Biochemist: The target is small ribosomal subunit protein bS16 from unclassified Deltaproteobacteria: MAVHIRFSRVGAKKQPHFRLVAAQHERSRDGRCLEVLGTYNPKLPEKKFTAKKERIEFWLNQGALPTRIVYQLLKRECGISPKRIA

The starting nanobody, numbered sequentially, is: QVQLVETGGGLVQPGGSLKLSCAASGSSVSDLFMGWYRQAPGKQRELVATMYNGKPNNSEDSVKGRFTISRDNAKNTVYLQMNSLKPEDTAVYYCNAVNPKKPGVSYWGQGTQVTVSS

Structure prediction before any mutation:
Amino acid sequence: MAVHIRFSRVGAKKQPHFRLVAAQHERSRDGRCLEVLGTYNPKLPEKKFTAKKERIEFWLNQGALPTRIVYQLLKRECGISPKRIA
Amino acid sequence: QVQLVETGGGLVQPGGSLKLSCAASGSSVSDLFMGWYRQAPGKQRELVATMYNGKPNNSEDSVKGRFTISRDNAKNTVYLQMNSLKPEDTAVYYCNAVNPKKPGVSYWGQGTQVTVSS
Repeated sequence: MAVHIRFSRVGAKKQPHFRLVAAQHERSRDGRCLEVLGTYNPKLPEKKFTAKKERIEFWLNQGALPTRIVYQLLKRECGISPKRIA
Repeated sequence: QVQLVETGGGLVQPGGSLKLSCAASGSSVSDLFMGWYRQAPGKQRELVATMYNGKPNNSEDSVKGRFTISRDNAKNTVYLQMNSLKPEDTAVYYCNAVNPKKPGVSYWGQGTQVTVSS
């Protein structure tokens, strides 16, 4: 069982935005994530990315693997450089 | 529902040691993703150490080598052994848990004050 840090799409079809989540890689029956770590809405004029940095660090220290897109966003927006990706 | 209670804080001189305890109820600590955090006045909360399934990991470089997280399953308690304490370690220390069987909820204790001062 592995934990991933990934985006989860939310919002309407024409106004999509994302939650950054810690989730078990093995599929959950109800699809719930372990924790919501932030939000990303690229269409906002400001505050496009909001992140709980100390919670992201918690999951990375637990061995969670970010997806490639999350990896790049964490480096750019949070100054966090994960050592591995999913 | 998990409840967490931190104890063991206090006033200590630089170079001293403290051992913090986080007693859990409602779930076994062996089943939880757990961590220690601290927050100094006027600063953001920061991660100190993590524990899952018996695997400790110290996350903060400034505490690396001085703090050790451990677990006692019989007492359902996670510890933070803090050695060689410095004034910059002064903070409220918090225990945190996530139960993978009850996703979407993060549990926090009320915190315990650690003050390192002459």

Structural biologist: Every structure and outcome here comes from prediction, with no affinity measured.

Biochemist: Take F33Y/N57K. In the binder's CDR1, F33 rests against target F58, W59 and Q62, while CDR2's N57 hydrogen-bonds to the backbone of target N61. Does this raise, lower or preserve predicted binding?

Structural biologist: It raises predicted binding, and this mutant becomes the parent. Y33 keeps the same neighbours, K57 lies against N61 without that bond, and binder M51 and Y52 now reach target Q62. Retaining a ring probably suits this aromatic patch, but neither mutation can take sole credit.

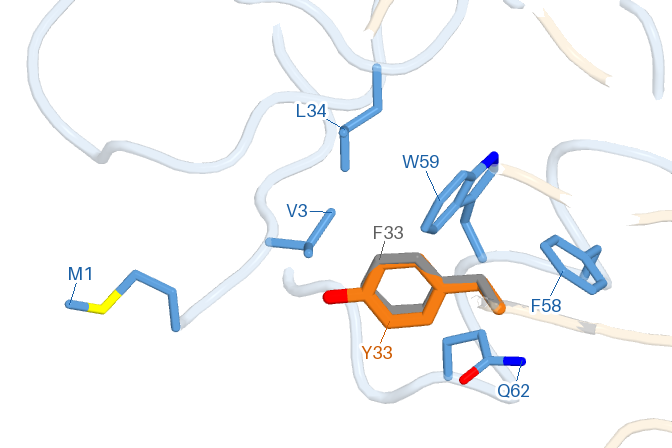
F33Y near target F58, W59 and Q62, with the old side chain gray, the new one orange and target residues blue. Each close-up shows one of several predicted models, with close polar atoms joined by dashes; the discussion ignores those that don't recur across predictions.

Biochemist: Now M34V/K101R/V105E. Binder M34 grazes target F58 and Q62; in CDR3, K101 has no steady partner and V105 brushes target L34. Is modelled affinity gained or lost?

Structural biologist: Predicted affinity falls sharply, and no reliable pose emerges. Such light original contacts offer little explanation.

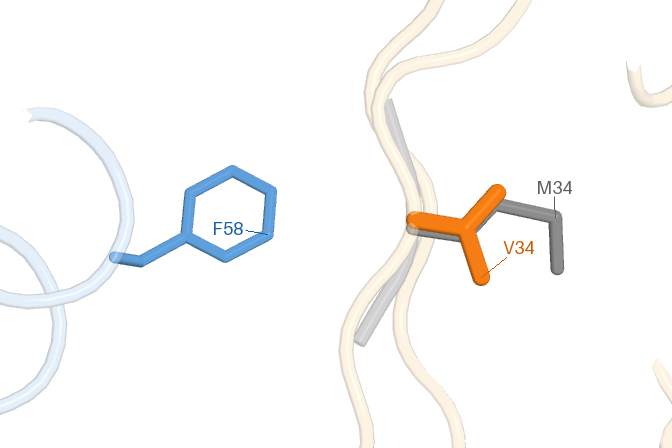
M34V beside target F58.

Biochemist: Which way, if any, does M34V/K101R move computed binding, changing just that lightly touching methionine and unpartnered lysine?

Structural biologist: Far downward in the prediction, so a loss doesn't require V105E. V34 still grazes target F58 and Q62, and R101 finds no partner. Binder T50 stops nestling against Q62, but that hardly explains so large a drop.

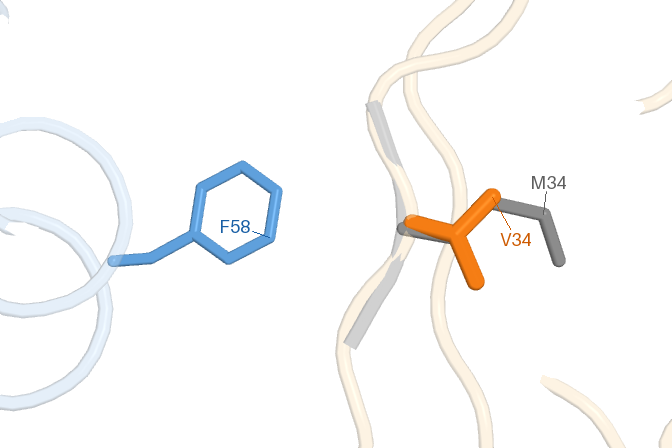
M34V with target F58.

Biochemist: M34V/K55R/K101R also changes binder K55, a CDR2 residue with no steady target contact. Is it predicted to bind worse?

Structural biologist: Yes, much worse, as modelled. Neither arginine engages the target. V34 makes a backbone hydrogen bond to target Q62, but binder T50 loses its packing there and its bond to target N61, perhaps loosening CDR2.

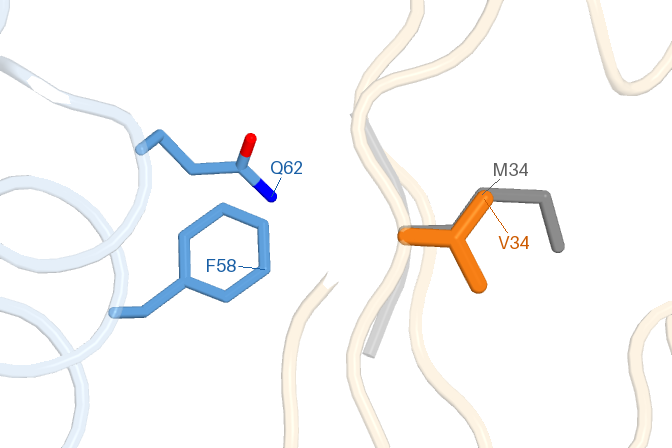
M34V near target F58 and Q62.

Biochemist: In M34V/P100I, the other residue replaced is CDR3's P100, which skims target Q24 and L34. Is expected binding raised, lowered or preserved?

Structural biologist: It is lowered greatly in the prediction. I100 has no steady contact. Binder L47 trades target E57 for N61, while binder Y37 and T50 lose packing against target R55 and Q62, respectively. The reshuffling gives no clear cause.

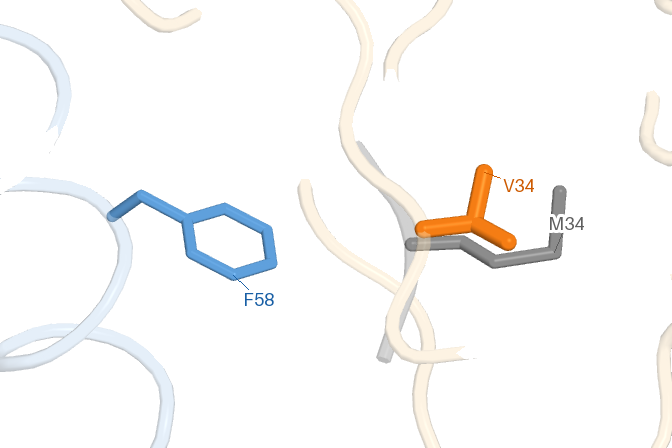
M34V next to target F58.

Biochemist: Does M34V/V105E gain or lose modelled affinity? Both original residues touch only lightly, with V105 at target L34.

Structural biologist: It loses much of its predicted affinity. E105 still brushes L34, but binder P103 leaves that leucine and T50 loses its bond to target N61. A charge may be unwelcome there, though M34V, shared by all these losses, is also suspect.

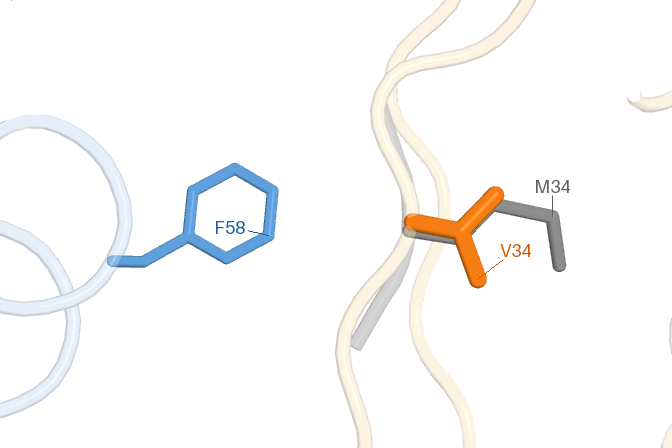
M34V alongside target F58.

Biochemist: Y33T/S59Y changes the binder ring lying against target F58, W59 and Q62, and the CDR2 serine hydrogen-bonded to target N61. Which way does computed binding go?

Structural biologist: Steeply downward by prediction, without a dependable pose. Threonine probably cannot cover the aromatic patch, and tyrosine may be too bulky to replace serine's bond.

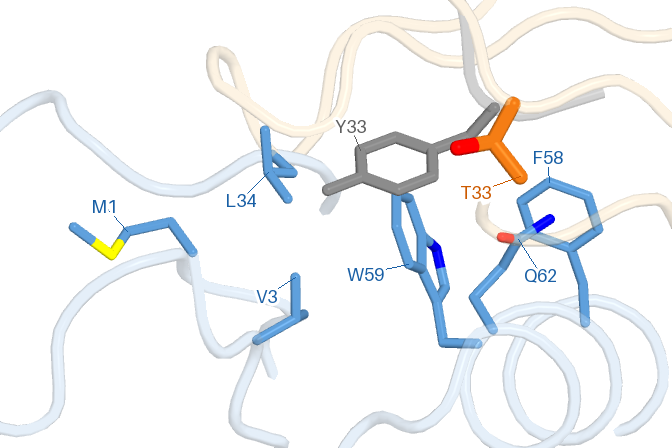
Y33T overlaid on the parent's pose, near target F58, W59 and Q62.

Biochemist: Y33F/K57Y restores the binder's original phenylalanine at that patch and replaces the lysine against target N61. Is it expected to bind worse?

Structural biologist: Yes, far worse, according to the prediction. F33 actually adds target V3 and L34, and Y57 stays against N61. However, binder T50 loses its N61 bond, Y52 leaves target Q62, and W108 leaves target R55. Extra local contact need not improve the whole interface.

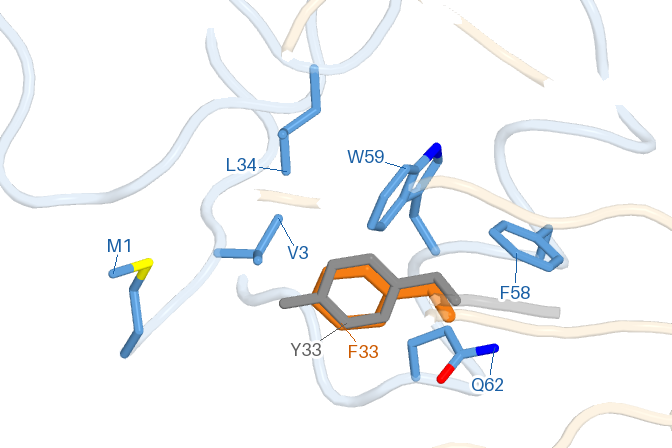
Y33F among target V3, L34, F58, W59 and Q62.

Biochemist: Y33F/V98A/P100R alters that same ring, CDR3's V98 against target W59, and the proline skimming target Q24 and L34. Does it raise, lower or preserve modelled binding?

Structural biologist: It lowers predicted binding severely, leaving no trustworthy pose. Alanine may leave a gap beside W59, although the other mutations could contribute.

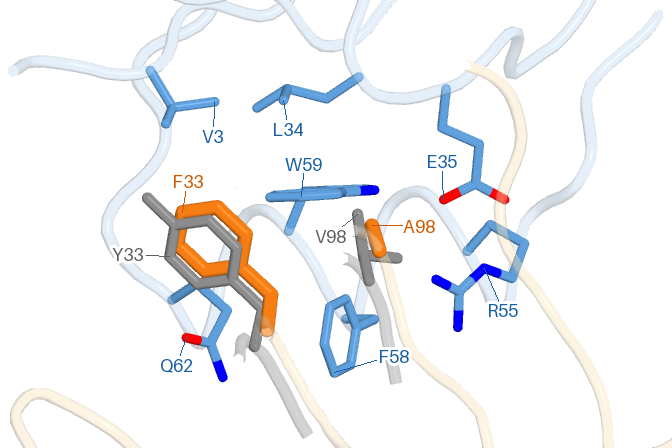
Y33F and V98A near target L34, F58 and W59.

Biochemist: Next is M34V/N58Y/P100I. Binder M34 and P100 touch lightly, and CDR2's N58 has no steady contact. Is computed affinity gained or lost?

Structural biologist: It gains predicted affinity and becomes the parent, carrying all three mutations forward. Y58 forms a backbone hydrogen bond to target N61, V34 only grazes target F58, and I100 has no steady partner. Since M34V/P100I alone fares badly, N58Y makes the difference in this background. The tyrosine may help position the backbone for that bond.

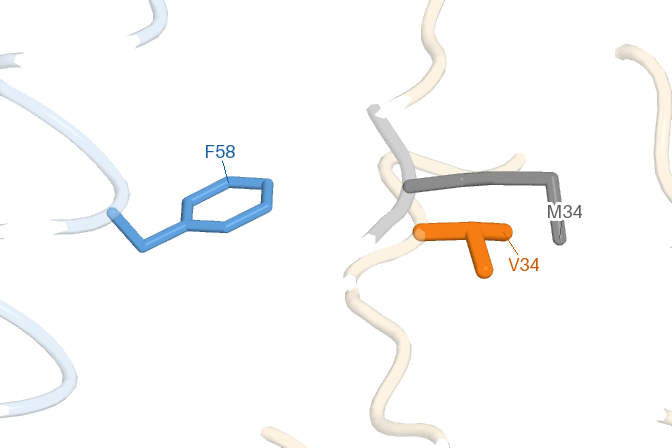
M34V close to target F58.

Biochemist: Consider N96A/V98I/S106R, all in CDR3. In this parent, N96 hydrogen-bonds to target R55, V98 sits against target E35 and W59, and S106 hydrogen-bonds to E35. Which way does predicted binding move?

Structural biologist: Sharply downward, as computed, with no convincing pose. Alanine cannot make asparagine's side-chain bond, and the larger residues may crowd the loop, even though arginine could in principle pair with E35.

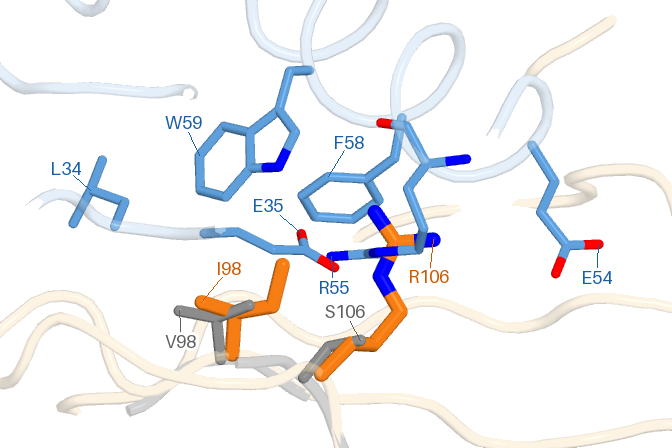
V98I and S106R overlaid on the parent's pose, near target E35, R55 and W59.

Biochemist: Is K57L/P103G expected to bind worse? Binder K57 now hydrogen-bonds to the backbone of target N61, and P103 rests against target C33 and L34.

Structural biologist: Yes, predicted binding is much worse, and the nanobody docks differently. L57 meets target R55, while G103 just brushes target M1 and A2. Losing both a polar anchor and proline's rigidity may undo the original arrangement.

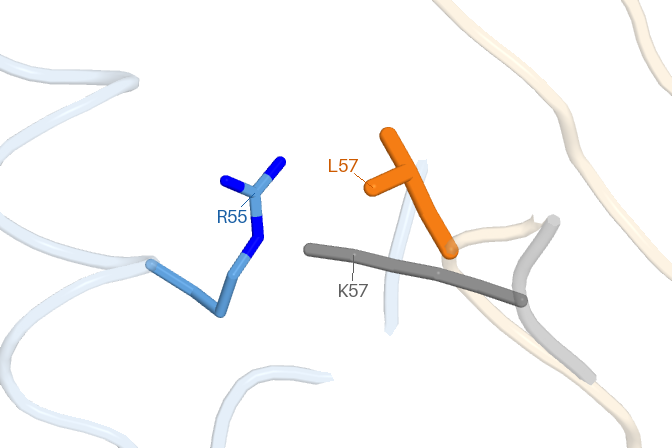
K57L near target R55, with the parent overlaid on the mutant's pose.

Biochemist: V98L/G104S changes the binder valine against target E35 and W59, and the glycine whose backbone bonds to the backbone of target C33, L34 and V36. Is modelled binding raised, lowered or preserved?

Structural biologist: It is lowered drastically in the prediction, and the pose is unresolved. That close backbone pairing may need glycine's small size or flexibility, but leucine could also fit poorly.

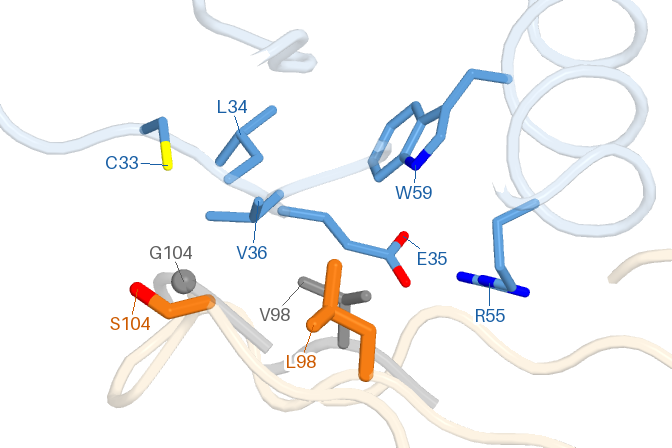
V98L and G104S near target C33, L34, E35, V36 and W59.

Biochemist: Does Y33R/S59N/S106R gain or lose computed affinity? Binder Y33 covers target L34, F58, W59 and Q62, S59 now only grazes target N61, and S106 bonds to target E35.

Structural biologist: It suffers a large predicted loss, with no credible pose. Arginine is probably a poor substitute on the largely hydrophobic patch, and S106R again offers no rescue despite the nearby acid.

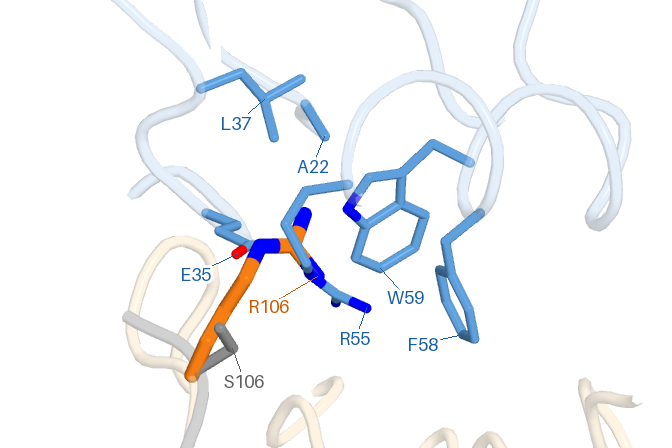
S106R overlaid on the parent's pose, near target E35 and R55.

Biochemist: In Y52F/G104P, binder Y52 lightly touches target Q62, and G104 makes the backbone pairing. Which direction does modelled binding take?

Structural biologist: Downward in the prediction, though less steeply than the other losses. F52 still grazes Q62. P104 leans against target C33 and E35, but the backbone bonds vanish. Proline has no amide hydrogen to donate, making it the likelier cause.

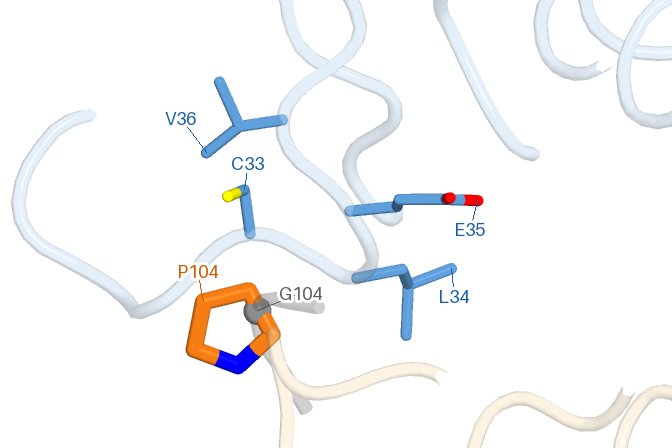
G104P beside target C33, L34, E35 and V36.

Biochemist: Is T50L/Y52H/V98Y predicted to bind worse? Binder T50 touches target F58 and hydrogen-bonds to target N61 and Q62, Y52 skims Q62, and V98 meets target E35 and W59.

Structural biologist: Yes, far worse by prediction, with no settled pose. Leucine lacks threonine's hydrogen-bonding hydroxyl, and tyrosine may overfill the valine's space.

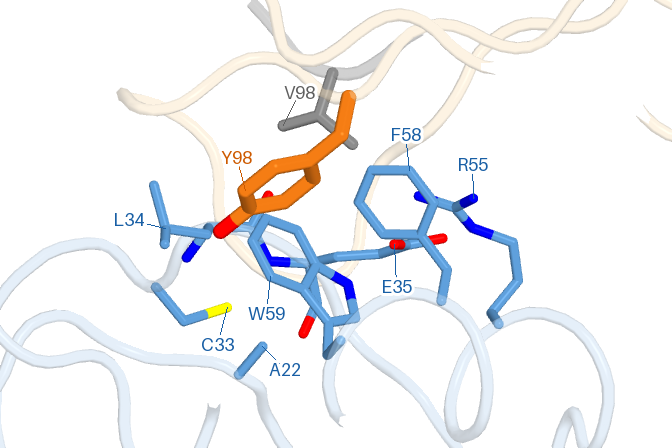
V98Y overlaid on the parent's pose, near target E35, R55 and W59.

Biochemist: V98L/S106P replaces that valine and the binder serine bonded to target E35. Does it raise, lower or preserve computed binding?

Structural biologist: It lowers predicted binding greatly, and the pose shifts. L98 touches target L34 and W59, while P106 meets E35 and target R55 without the hydrogen bond. Binder P103 also leaves target C33. The new packing seems a poor exchange for the loop's original fit.

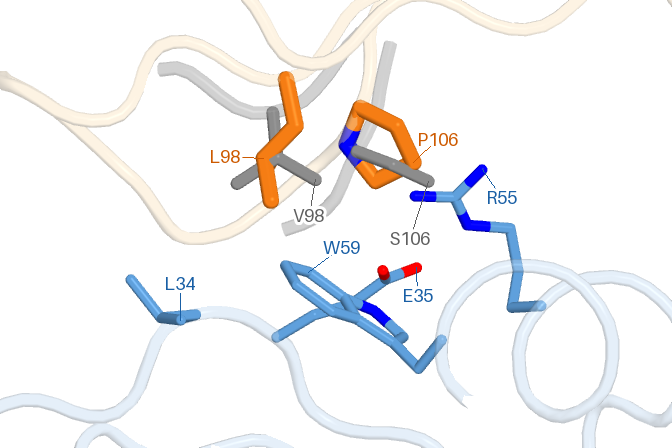
V98L and S106P near target L34, E35, R55 and W59.

Biochemist: Is modelled affinity gained or lost with Y52K/Y58D? Binder Y52 brushes target Q62, and Y58 has its backbone bond to target N61.

Structural biologist: Much of the predicted affinity is lost. K52 only grazes N61, D58 has no steady contact, and binder R45 loses its salt bridge to target E54. This fits a supporting role for Y58, though Y52K may share the blame.

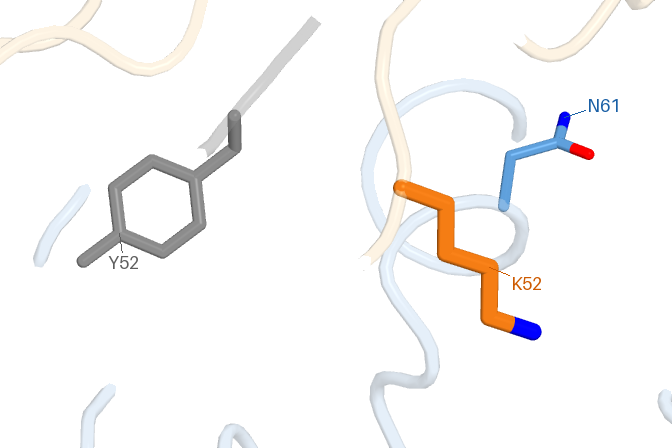
Y52K near target N61, with the parent overlaid on the mutant's pose.

Biochemist: Which way does G35R/I100L move computed binding? In CDR1, G35 skims target F58, while binder I100 has no steady partner.

Structural biologist: Far downward in the prediction, with no reliable pose. Glycine probably leaves room for F58 that arginine would crowd, although I100L is not tested separately.

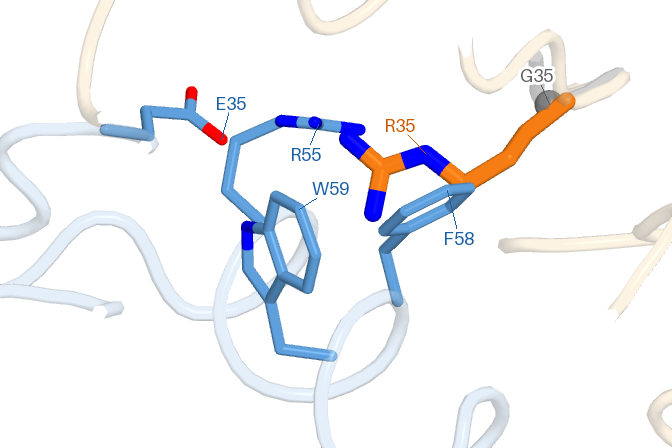
G35R overlaid on the parent's pose, near target E35, R55, F58 and W59.

Biochemist: Which design comes out best overall?

Structural biologist: The one carrying F33Y/M34V/N57K/N58Y/P100I, which has a confident modelled interface and is predicted to bind far better than the starting nanobody: QVQLVETGGGLVQPGGSLKLSCAASGSSVSDLYVGWYRQAPGKQRELVATMYNGKPKYSEDSVKGRFTISRDNAKNTVYLQMNSLKPEDTAVYYCNAVNIKKPGVSYWGQGTQVTVSS

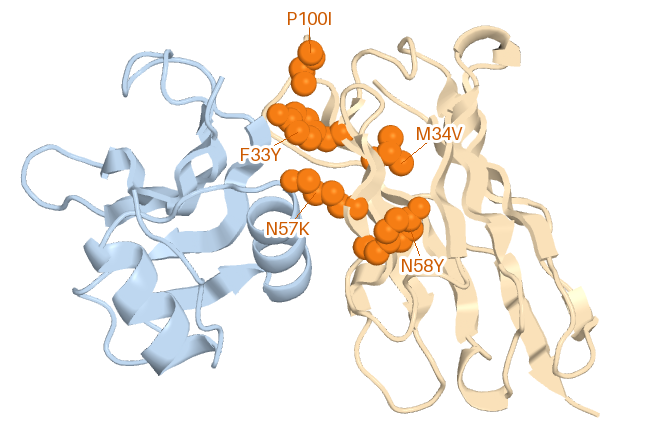
The final complex, with the target pale blue, the binder pale orange and side chains that differ from the start as orange spheres.

Biochemist: What does this target want from a binder?

Structural biologist: The predictions favor covering its helix from E54 to Q62 while pairing backbones along its C33 to V36 stretch. Around target F58 and W59, they favor binder Y33's aromatic ring, hydrophobic L47, compact V98 and the space left by G35. Target N61 and Q62 suit hydrogen-bonding partners: binder T50 reaches both, while K57 and the backbone of Y58 reach N61. N58Y has the clearest individual support; V34 and I100 have no demonstrated benefit of their own.

At the helix's charged end, the binder's framework R45 forms a salt bridge with target E54, W108 lies against that glutamate, and Y37 and N96 hydrogen-bond to target R55. In CDR3, the predictions favor P103 against target C33 and L34, G104 for backbone pairing, and a small polar S106 for target E35.

They argue against removing the ring at binder position 33, resizing V98, adding bulk at G35 or G104, and giving up the hydrogen bonds of T50, N96 or S106. Those warnings come from combined mutations, so the blame assigned to each position remains an inference.